# Substitutions in a nanobody against a GNAT family acetyltransferase

The target was an acetyltransferase (GNAT) family protein from Bacteroidota.

Target sequence: MKIDICNKEDIKAIVDGLNAYNLEKVSALSSIWTPLEFNIKNNNDVVVGGVLAGINYWNGLEIKILWVEENYRQQGFGSALLSHLEHEAKI

Starting nanobody, numbered sequentially: EVQLVESGGGLVQPGGSLRLSCAASGSLSGFFYMAWYRQAPGKGRELVAGIYRDGRTEYADSVKGRFTISRDNAKNTLYLQMNSLRPEDTAVYYCAFLKDPPGTRTIELYWGQGTLVTVSS

Folding the sequences together gives this model.
Amino acid sequence: MKIDICNKEDIKAIVDGLNAYNLEKVSALSSIWTPLEFNIKNNNDVVVGGVLAGINYWNGLEIKILWVEENYRQQGFGSALLSHLEHEAKI
Amino acid sequence: EVQLVESGGGLVQPGGSLRLSCAASGSLSGFFYMAWYRQAPGKGRELVAGIYRDGRTEYADSVKGRFTISRDNAKNTLYLQMNSLRPEDTAVYYCAFLKDPPGTRTIELYWGQGTLVTVSS
Repeated sequence: MKIDICNKEDIKAIVDGLNAYNLEKVSALSSIWTPLEFNIKNNNDVVVGGVLAGINYWNGLEIKILWVEENYRQQGFGSALLSHLEHEAKI
Repeated sequence: EVQLVESGGGLVQPGGSLRLSCAASGSLSGFFYMAWYRQAPGKGRELVAGIYRDGRTEYADSVKGRFTISRDNAKNTLYLQMNSLRPEDTAVYYCAFLKDPPGTRTIELYWGQGTLVTVSS
């Protein structure tokens, strides 16, 4: 599992992925990959983060991209998201 | 939509104590993370303390041993007990809640409007 620090291109990829990627494409490509894909919206319905992850063949949680908007970084939101994902994946 | 209202801020001398409250307009069920942040003038917002749905807590190093986060699910309220306050604790304090609504791919982040804490002699 690899967690990368986001840049501007990663931010666009997550936003575009939440709008352009759909669960059907990911699900259709792999019967051994269960997507866990979320965006994060604030009170004003603005996307401020997201995660592209899934459960792989051996029932492991694999994080492809974890992104938090620059003004929210280093404030524990990434860790909170990871903890929540692990809970939802029962790992 | 959930609304968060902070209260309990004010002016206090160094070494004093304050208790902040963050009242939610609805049930705390569904929130997996609830936290206090603060922002001093000219600085970025920083995490002060957080509490997870399962009760685990975390604290910024600068407040460990002085501040305690807690919640009361019956009152839909998050608390921050601040003891041994220092001038550098002066900031606007915000509560922030993360909710994962069932059946969606959207995690909702709610912020309160803030409550000012001033620590000055």

All structures and binding outcomes here came from computation rather than measurement.

## Y to W at position 52, T to L at position 106

In the binder's CDR2, Y52 rested against target A80 and S83. In CDR3, T106 hydrogen-bonded to target N39 and touched K41. Set against the starting design, the mutant was predicted to bind less well. It had no reliable pose, though leucine could not have kept threonine's side-chain hydrogen bond.

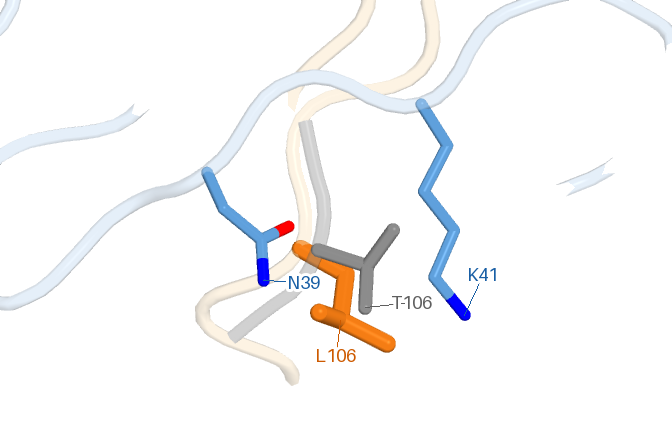
T to L at position 106 beside target N39 and K41, with the old side chain gray, the new one orange and the target blue. Each close-up shows one of several predicted models, with close polar atoms joined by dashes; only those that persist from model to model count as bonds in the text.

## Y to F at position 52, D to F at position 100

Binder Y52 met the target helix, as did CDR3's D100, which hydrogen-bonded to H84 near the like-charged E88. Predicted binding was less tight than at the start. With no dependable pose, neither substitution could be singled out.

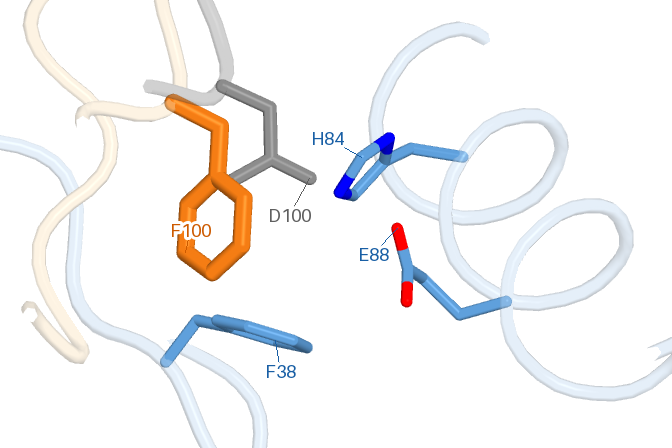
D to F at position 100, with target F38, H84 and E88.

## I to T at position 107

Binder I107 packed against target F38 and I40 while its backbone paired with N39 and K41. Given threonine, binding was expected to diminish. The placement was uncertain, but a smaller, polar side chain probably suited this greasy patch poorly.

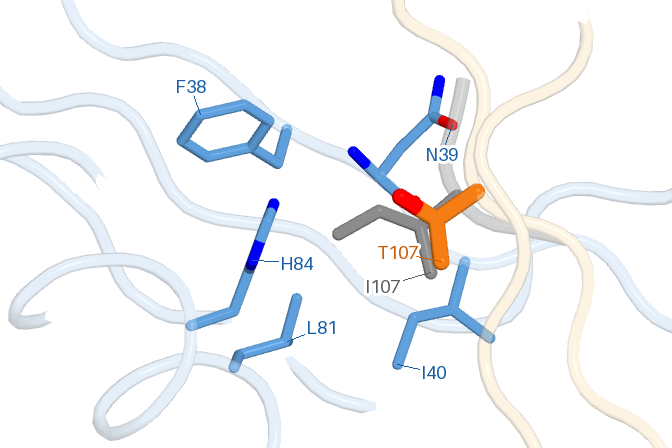
I to T at position 107, with target F38, I40 and L81.

## D to M at position 100, T to A at 106, L to Y at 109

Binder D100 and T106 hydrogen-bonded to target H84 and N39, respectively. L109 touched target Y72 and F77, and its backbone bonded to K41 and N43. The combination seemed to hurt predicted binding. No trustworthy pose emerged, although two hydrogen-bonding side chains had been removed at once.

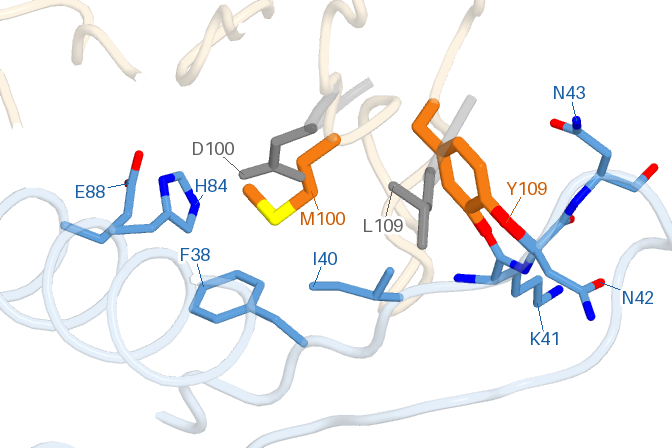
L to Y at position 109 and D to M at 100, with target I40, K41 and H84.

## D to Y at position 100, T to I at 104, L to R at 109

In CDR3, D100 met target H84, T104 grazed F38, and L109 lay against Y72 and F77. The mutant was modelled as less sticky. Its pose was unresolved, but a charge in leucine's hydrophobic spot was one plausible cost.

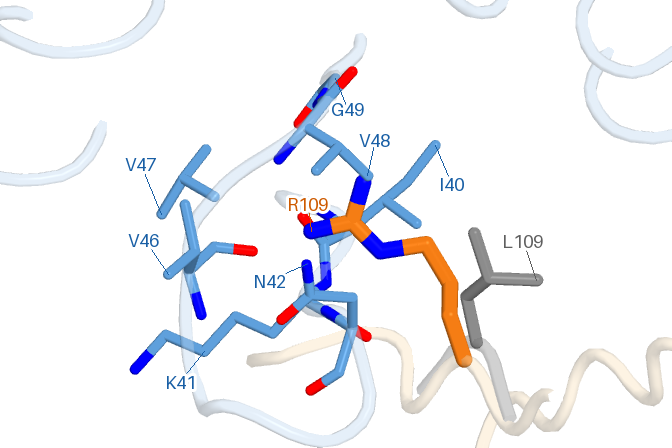
L to R at position 109, overlaid on the earlier pose near target I40, K41 and N42.

## I to S at position 107

Binder I107 covered target F38 and I40. The mutant was predicted to associate less readily than the starting design. No firm pose was found, but serine, like threonine, probably offered too little nonpolar surface.

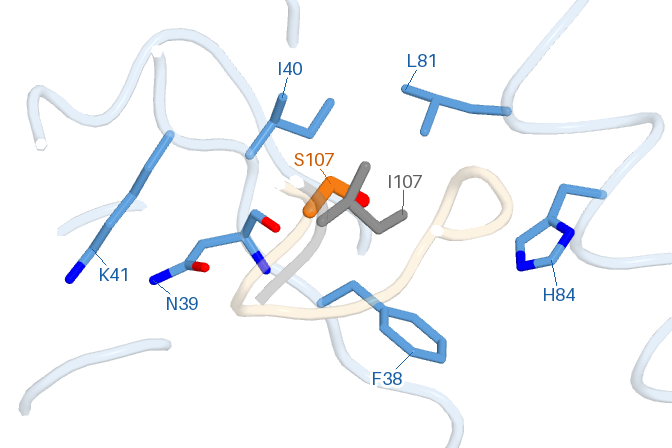
I to S at position 107, overlaid on the earlier pose near target F38 and I40.

## F to W at position 32, Y to E at 33, I to F at 107

In CDR1, F32 touched target H84 and Y33 touched A80, while CDR3's I107 met F38 and I40. Against the starting design, predicted binding was inferior. Added bulk or the new charge could have been responsible, but there was no reliable structure to consult.

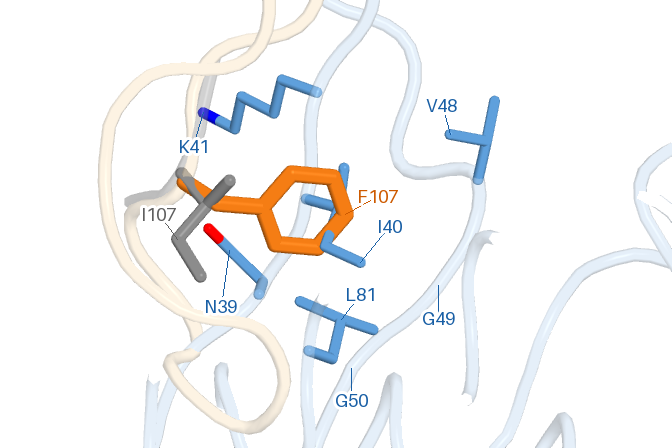
I to F at position 107, overlaid on the earlier pose near target I40 and L81.

## Y to Q at position 52, R to T at 56, R to F at 105

Binder Y52 touched target A80 and S83, R56 hydrogen-bonded to S83, and R105 formed a salt bridge with E37. The mutant was predicted to bind about as tightly as the starting design, which remained the current lead.

Q52 hydrogen-bonded to target S83, perhaps compensating for T56, which made no lasting contact. F105 lost the salt bridge but kept the backbone bond to target N39, suggesting that the backbone mattered more than the charge.

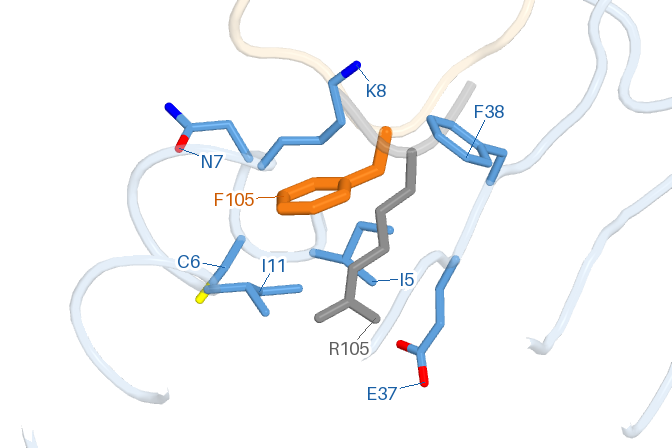
R to F at position 105 near target E37 and F38, with the old binder overlaid on the new pose.

## F to M at position 32, Y to F at 33, L to W at 109

Binder F32 and Y33 touched target H84 and A80, and L109 met Y72 and F77. With these substitutions, binding was expected to weaken. The pose was uncertain, though tryptophan may have been too bulky for leucine's place.

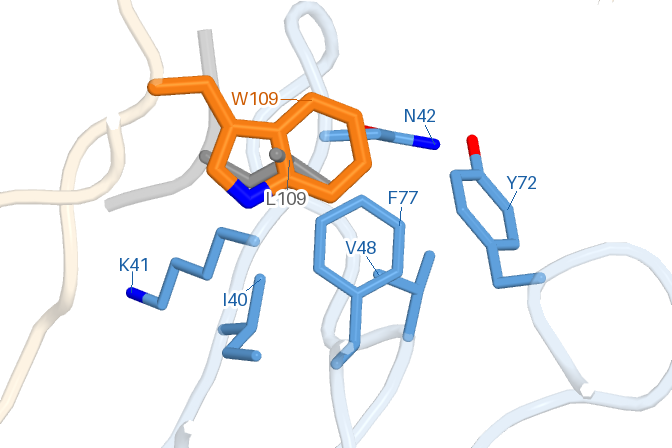
L to W at position 109, with target I40, Y72 and F77.

## R to K at position 105, L to R at position 109

Binder R105 paired with target E37, and L109 leaned on Y72 and F77. The changes appeared to harm predicted binding. No convincing pose resulted. Lysine preserved the charge at 105, so suspicion fell on R109, although it was never tested alone.

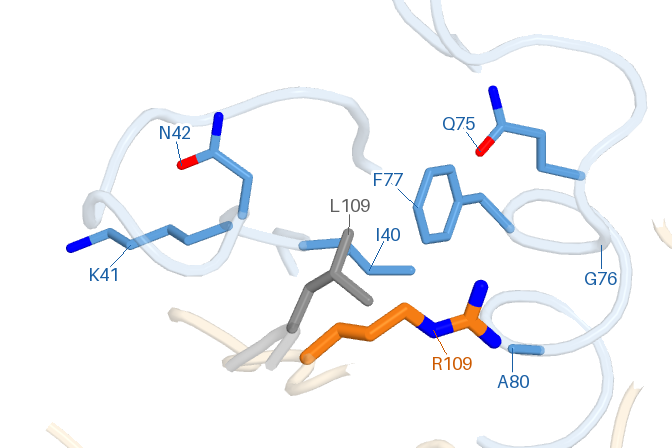
L to R at position 109, with target I40, K41 and F77.

## E to Y at position 108

CDR3's E108 only brushed target K41. Tyrosine made the binder far stickier in the prediction, and this mutant became the current lead.

Y108 packed against target K41, and binder F32 gained contact with L81. An aromatic ring can lie along lysine's hydrocarbon stem, which probably offered more than glutamate's loosely placed opposite charge.

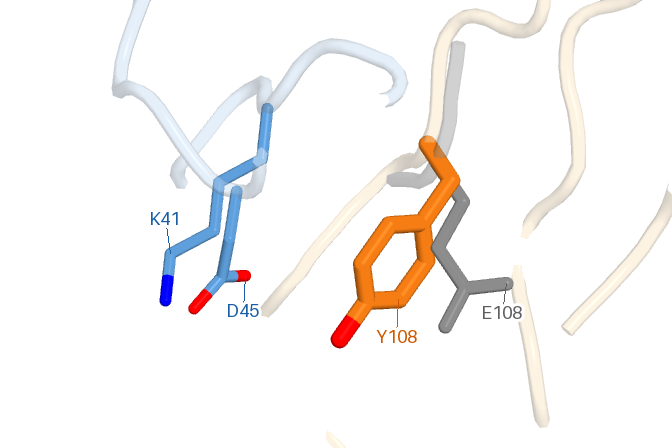
E to Y at position 108, with target K41 and D45.

## Y to F at position 52, D to P at position 100

In the current lead, Y52 touched target A80 and S83, while D100 packed against F38 and H84 and hydrogen-bonded to the latter. The mutant was predicted to associate less readily and was dropped.

F52 kept only target S83, and P100 kept only its packing against H84. Despite some new contacts elsewhere, binder R105 lost its salt bridge to target E37. Proline's rigidity may have disturbed CDR3.

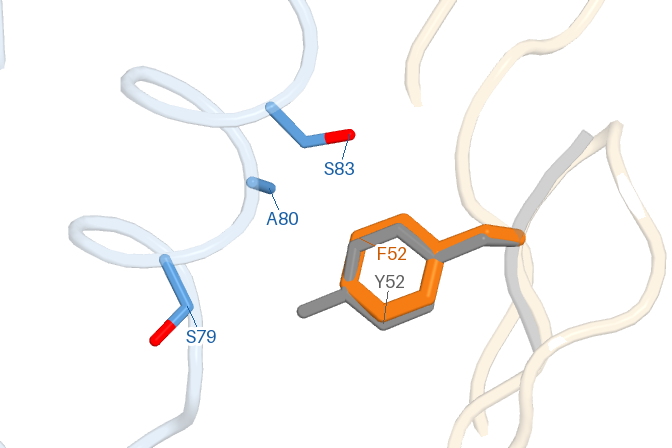
Y to F at position 52 near target S79, A80 and S83, with the old binder overlaid on the new pose.

## Y to R at position 33, Y to S at 52, L to K at 109

Binder Y33 and Y52 both touched target A80, and L109 met Y72 and F77. Compared with the current lead, predicted binding was far inferior. No credible pose was obtained, but placing two charges against largely nonpolar surface was a likely burden.

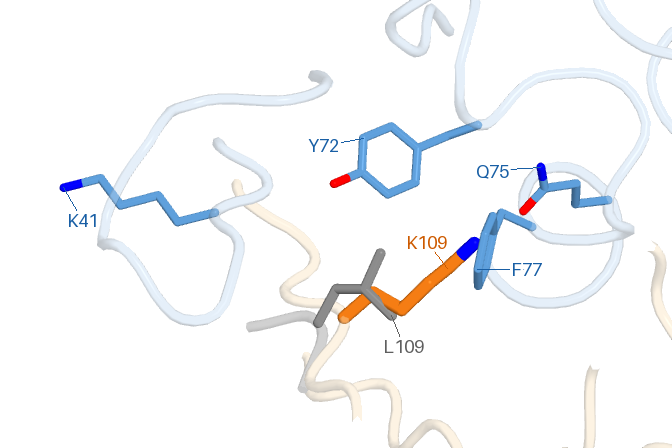
L to K at position 109, overlaid on the earlier pose near target Y72 and F77.

## F to V at position 32, Y to F at 33, P to E at 101

Binder F32 touched target L81 and H84, Y33 touched A80, and CDR3's P101 had no regular partner. The mutant was predicted to bind more tightly and became the current lead.

V32 met target A80 and H84, F33 met G76 and A80, and E101 stayed out of contact. Binder R53 reached target H87, while D100 lost its hydrogen bond to H84. Smaller CDR1 side chains may have let the helix settle closer, though no substitution was isolated.

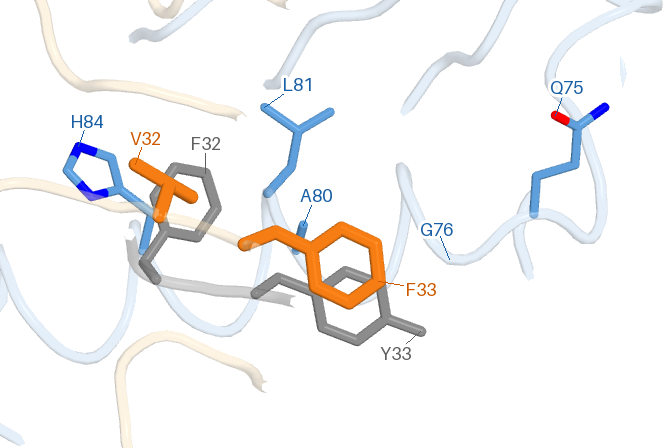
F to V at position 32 and Y to F at 33, with target G76, A80 and H84.

## F to I at position 31, Y to H at 52, D to F at 100

CDR1's F31 made no consistent contact. Binder Y52 touched target S79, A80 and S83, and D100 lay against H84 near E88. Given these substitutions, binding was expected to improve, and all three were carried forward.

I31 remained unengaged, H52 touched target S79, and F100 packed against F38 and H84. Binder R105 gained a salt bridge to target E88, so removing the neighbouring negative charge may have helped. F100 had also appeared in a mutant predicted to be weaker, suggesting that its value depended on context.

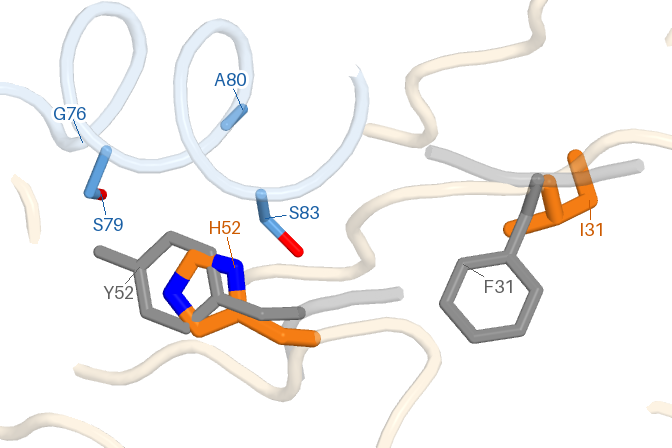
Y to H at position 52 and F to I at 31, with target S79, A80 and S83.

## F to I at position 100

Binder F100 lay against target F38 and H84. Isoleucine seemed neutral for predicted binding, and the current lead kept phenylalanine. I100 touched the same pair, although binder R105 lost its bridge to target E88. Neither the ring nor that bridge appeared essential.

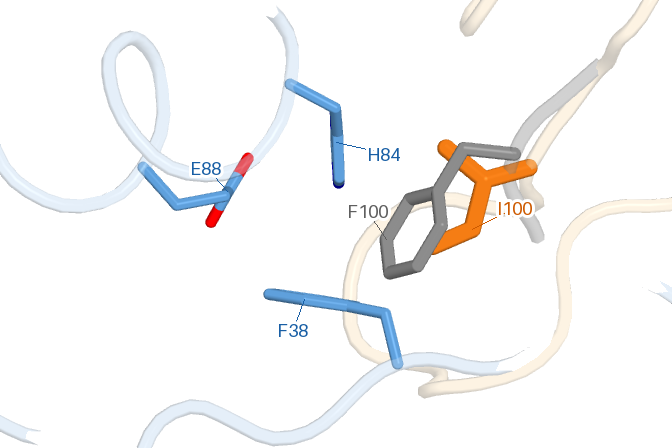
F to I at position 100, with target F38, H84 and E88.

## L to I at position 98

CDR3's L98 packed against target F77. Isoleucine left the binder much less sticky in the model and was not kept.

I98 touched target F77 and L81, but the pose shifted, and binder F33, H52 and R53 lost their respective contacts with G76, S79 and H87. Branching next to the backbone may have changed how the binder sat on the helix.

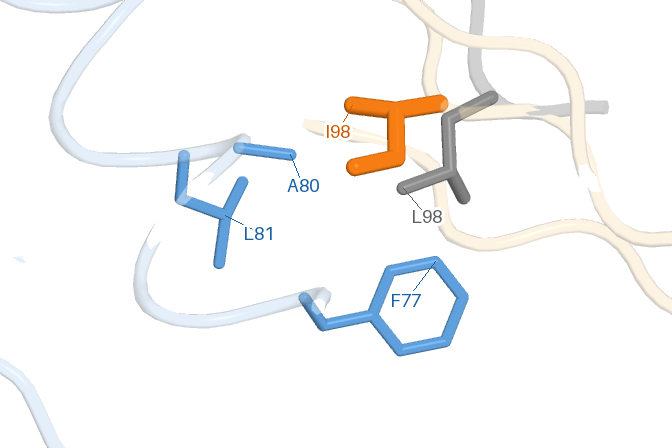
L to I at position 98, with target F77, A80 and L81.

## F to M at position 33, L to F at position 98

Binder F33 touched target G76 and A80, and L98 touched F77. The mutant was predicted to associate more readily than the current lead and replaced it.

F98 spanned target I40, F77 and A80, while M33 kept only G76, perhaps making room for the ring. Binder H52 gained a hydrogen bond to target S83, though Y108 and L109 lost contacts with K41. Credit could not be divided between the two substitutions.

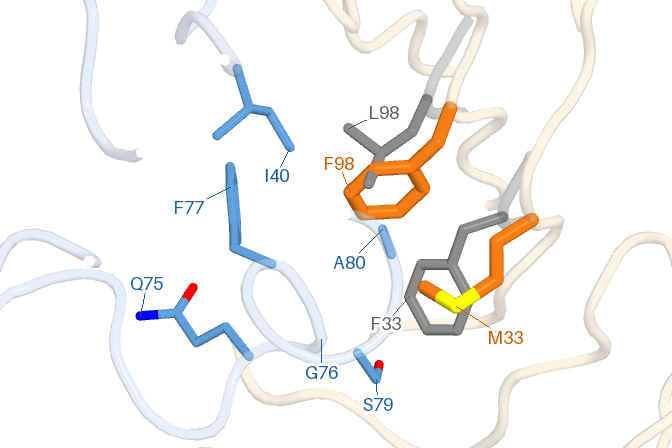
L to F at position 98 and F to M at 33, with target I40, G76, F77 and A80.

## The resulting design

This last mutant was the best overall, with a confidently modelled interface and far better predicted binding than the start. It carried I31, V32, M33, H52, F98, F100, E101 and Y108.

Final sequence: EVQLVESGGGLVQPGGSLRLSCAASGSLSGIVMMAWYRQAPGKGRELVAGIHRDGRTEYADSVKGRFTISRDNAKNTLYLQMNSLRPEDTAVYYCAFFKFEPGTRTIYLYWGQGTLVTVSS

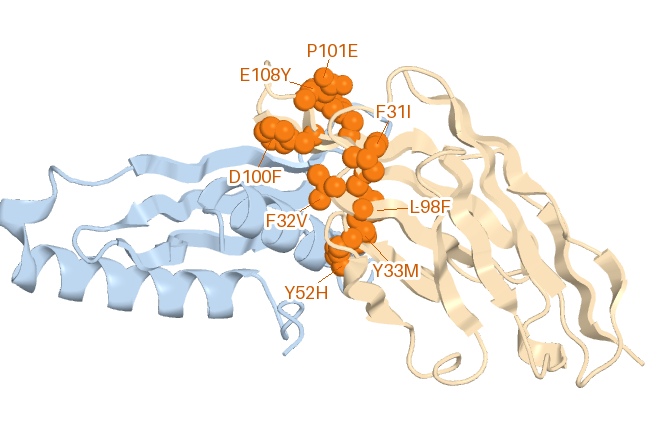
The final complex, with the target pale blue, the binder pale orange and the substituted side chains as orange spheres.

## What the target wants from a binder

The predictions favored a CDR3 whose backbone paired with the target strand at N39 and K41, with hydrophobic side chains covering target F38, I40, F77 and L81. That meant keeping binder I107 and L109, and placing phenylalanine at 98, alongside M33. Phenylalanine or isoleucine served at 100. Tyrosine at 108 gave the only isolated gain, although its K41 contact did not persist, and T106 retained its hydrogen bond to target N39.

Along the target helix, the predictions favored nonpolar residues at binder positions 32 and 33 near G76, A80 and H84. Polar CDR2 residues suited the exposed side, with H52, R53, R56 and E58 meeting target S83, H87, E86 and S79, respectively.

They disfavored small polar residues at binder position 107 and isoleucine at 98. Every mutant with a charge at 33, a charged or aromatic residue at 109, or a replacement for T106 was also predicted to bind worse, although those substitutions always came with others.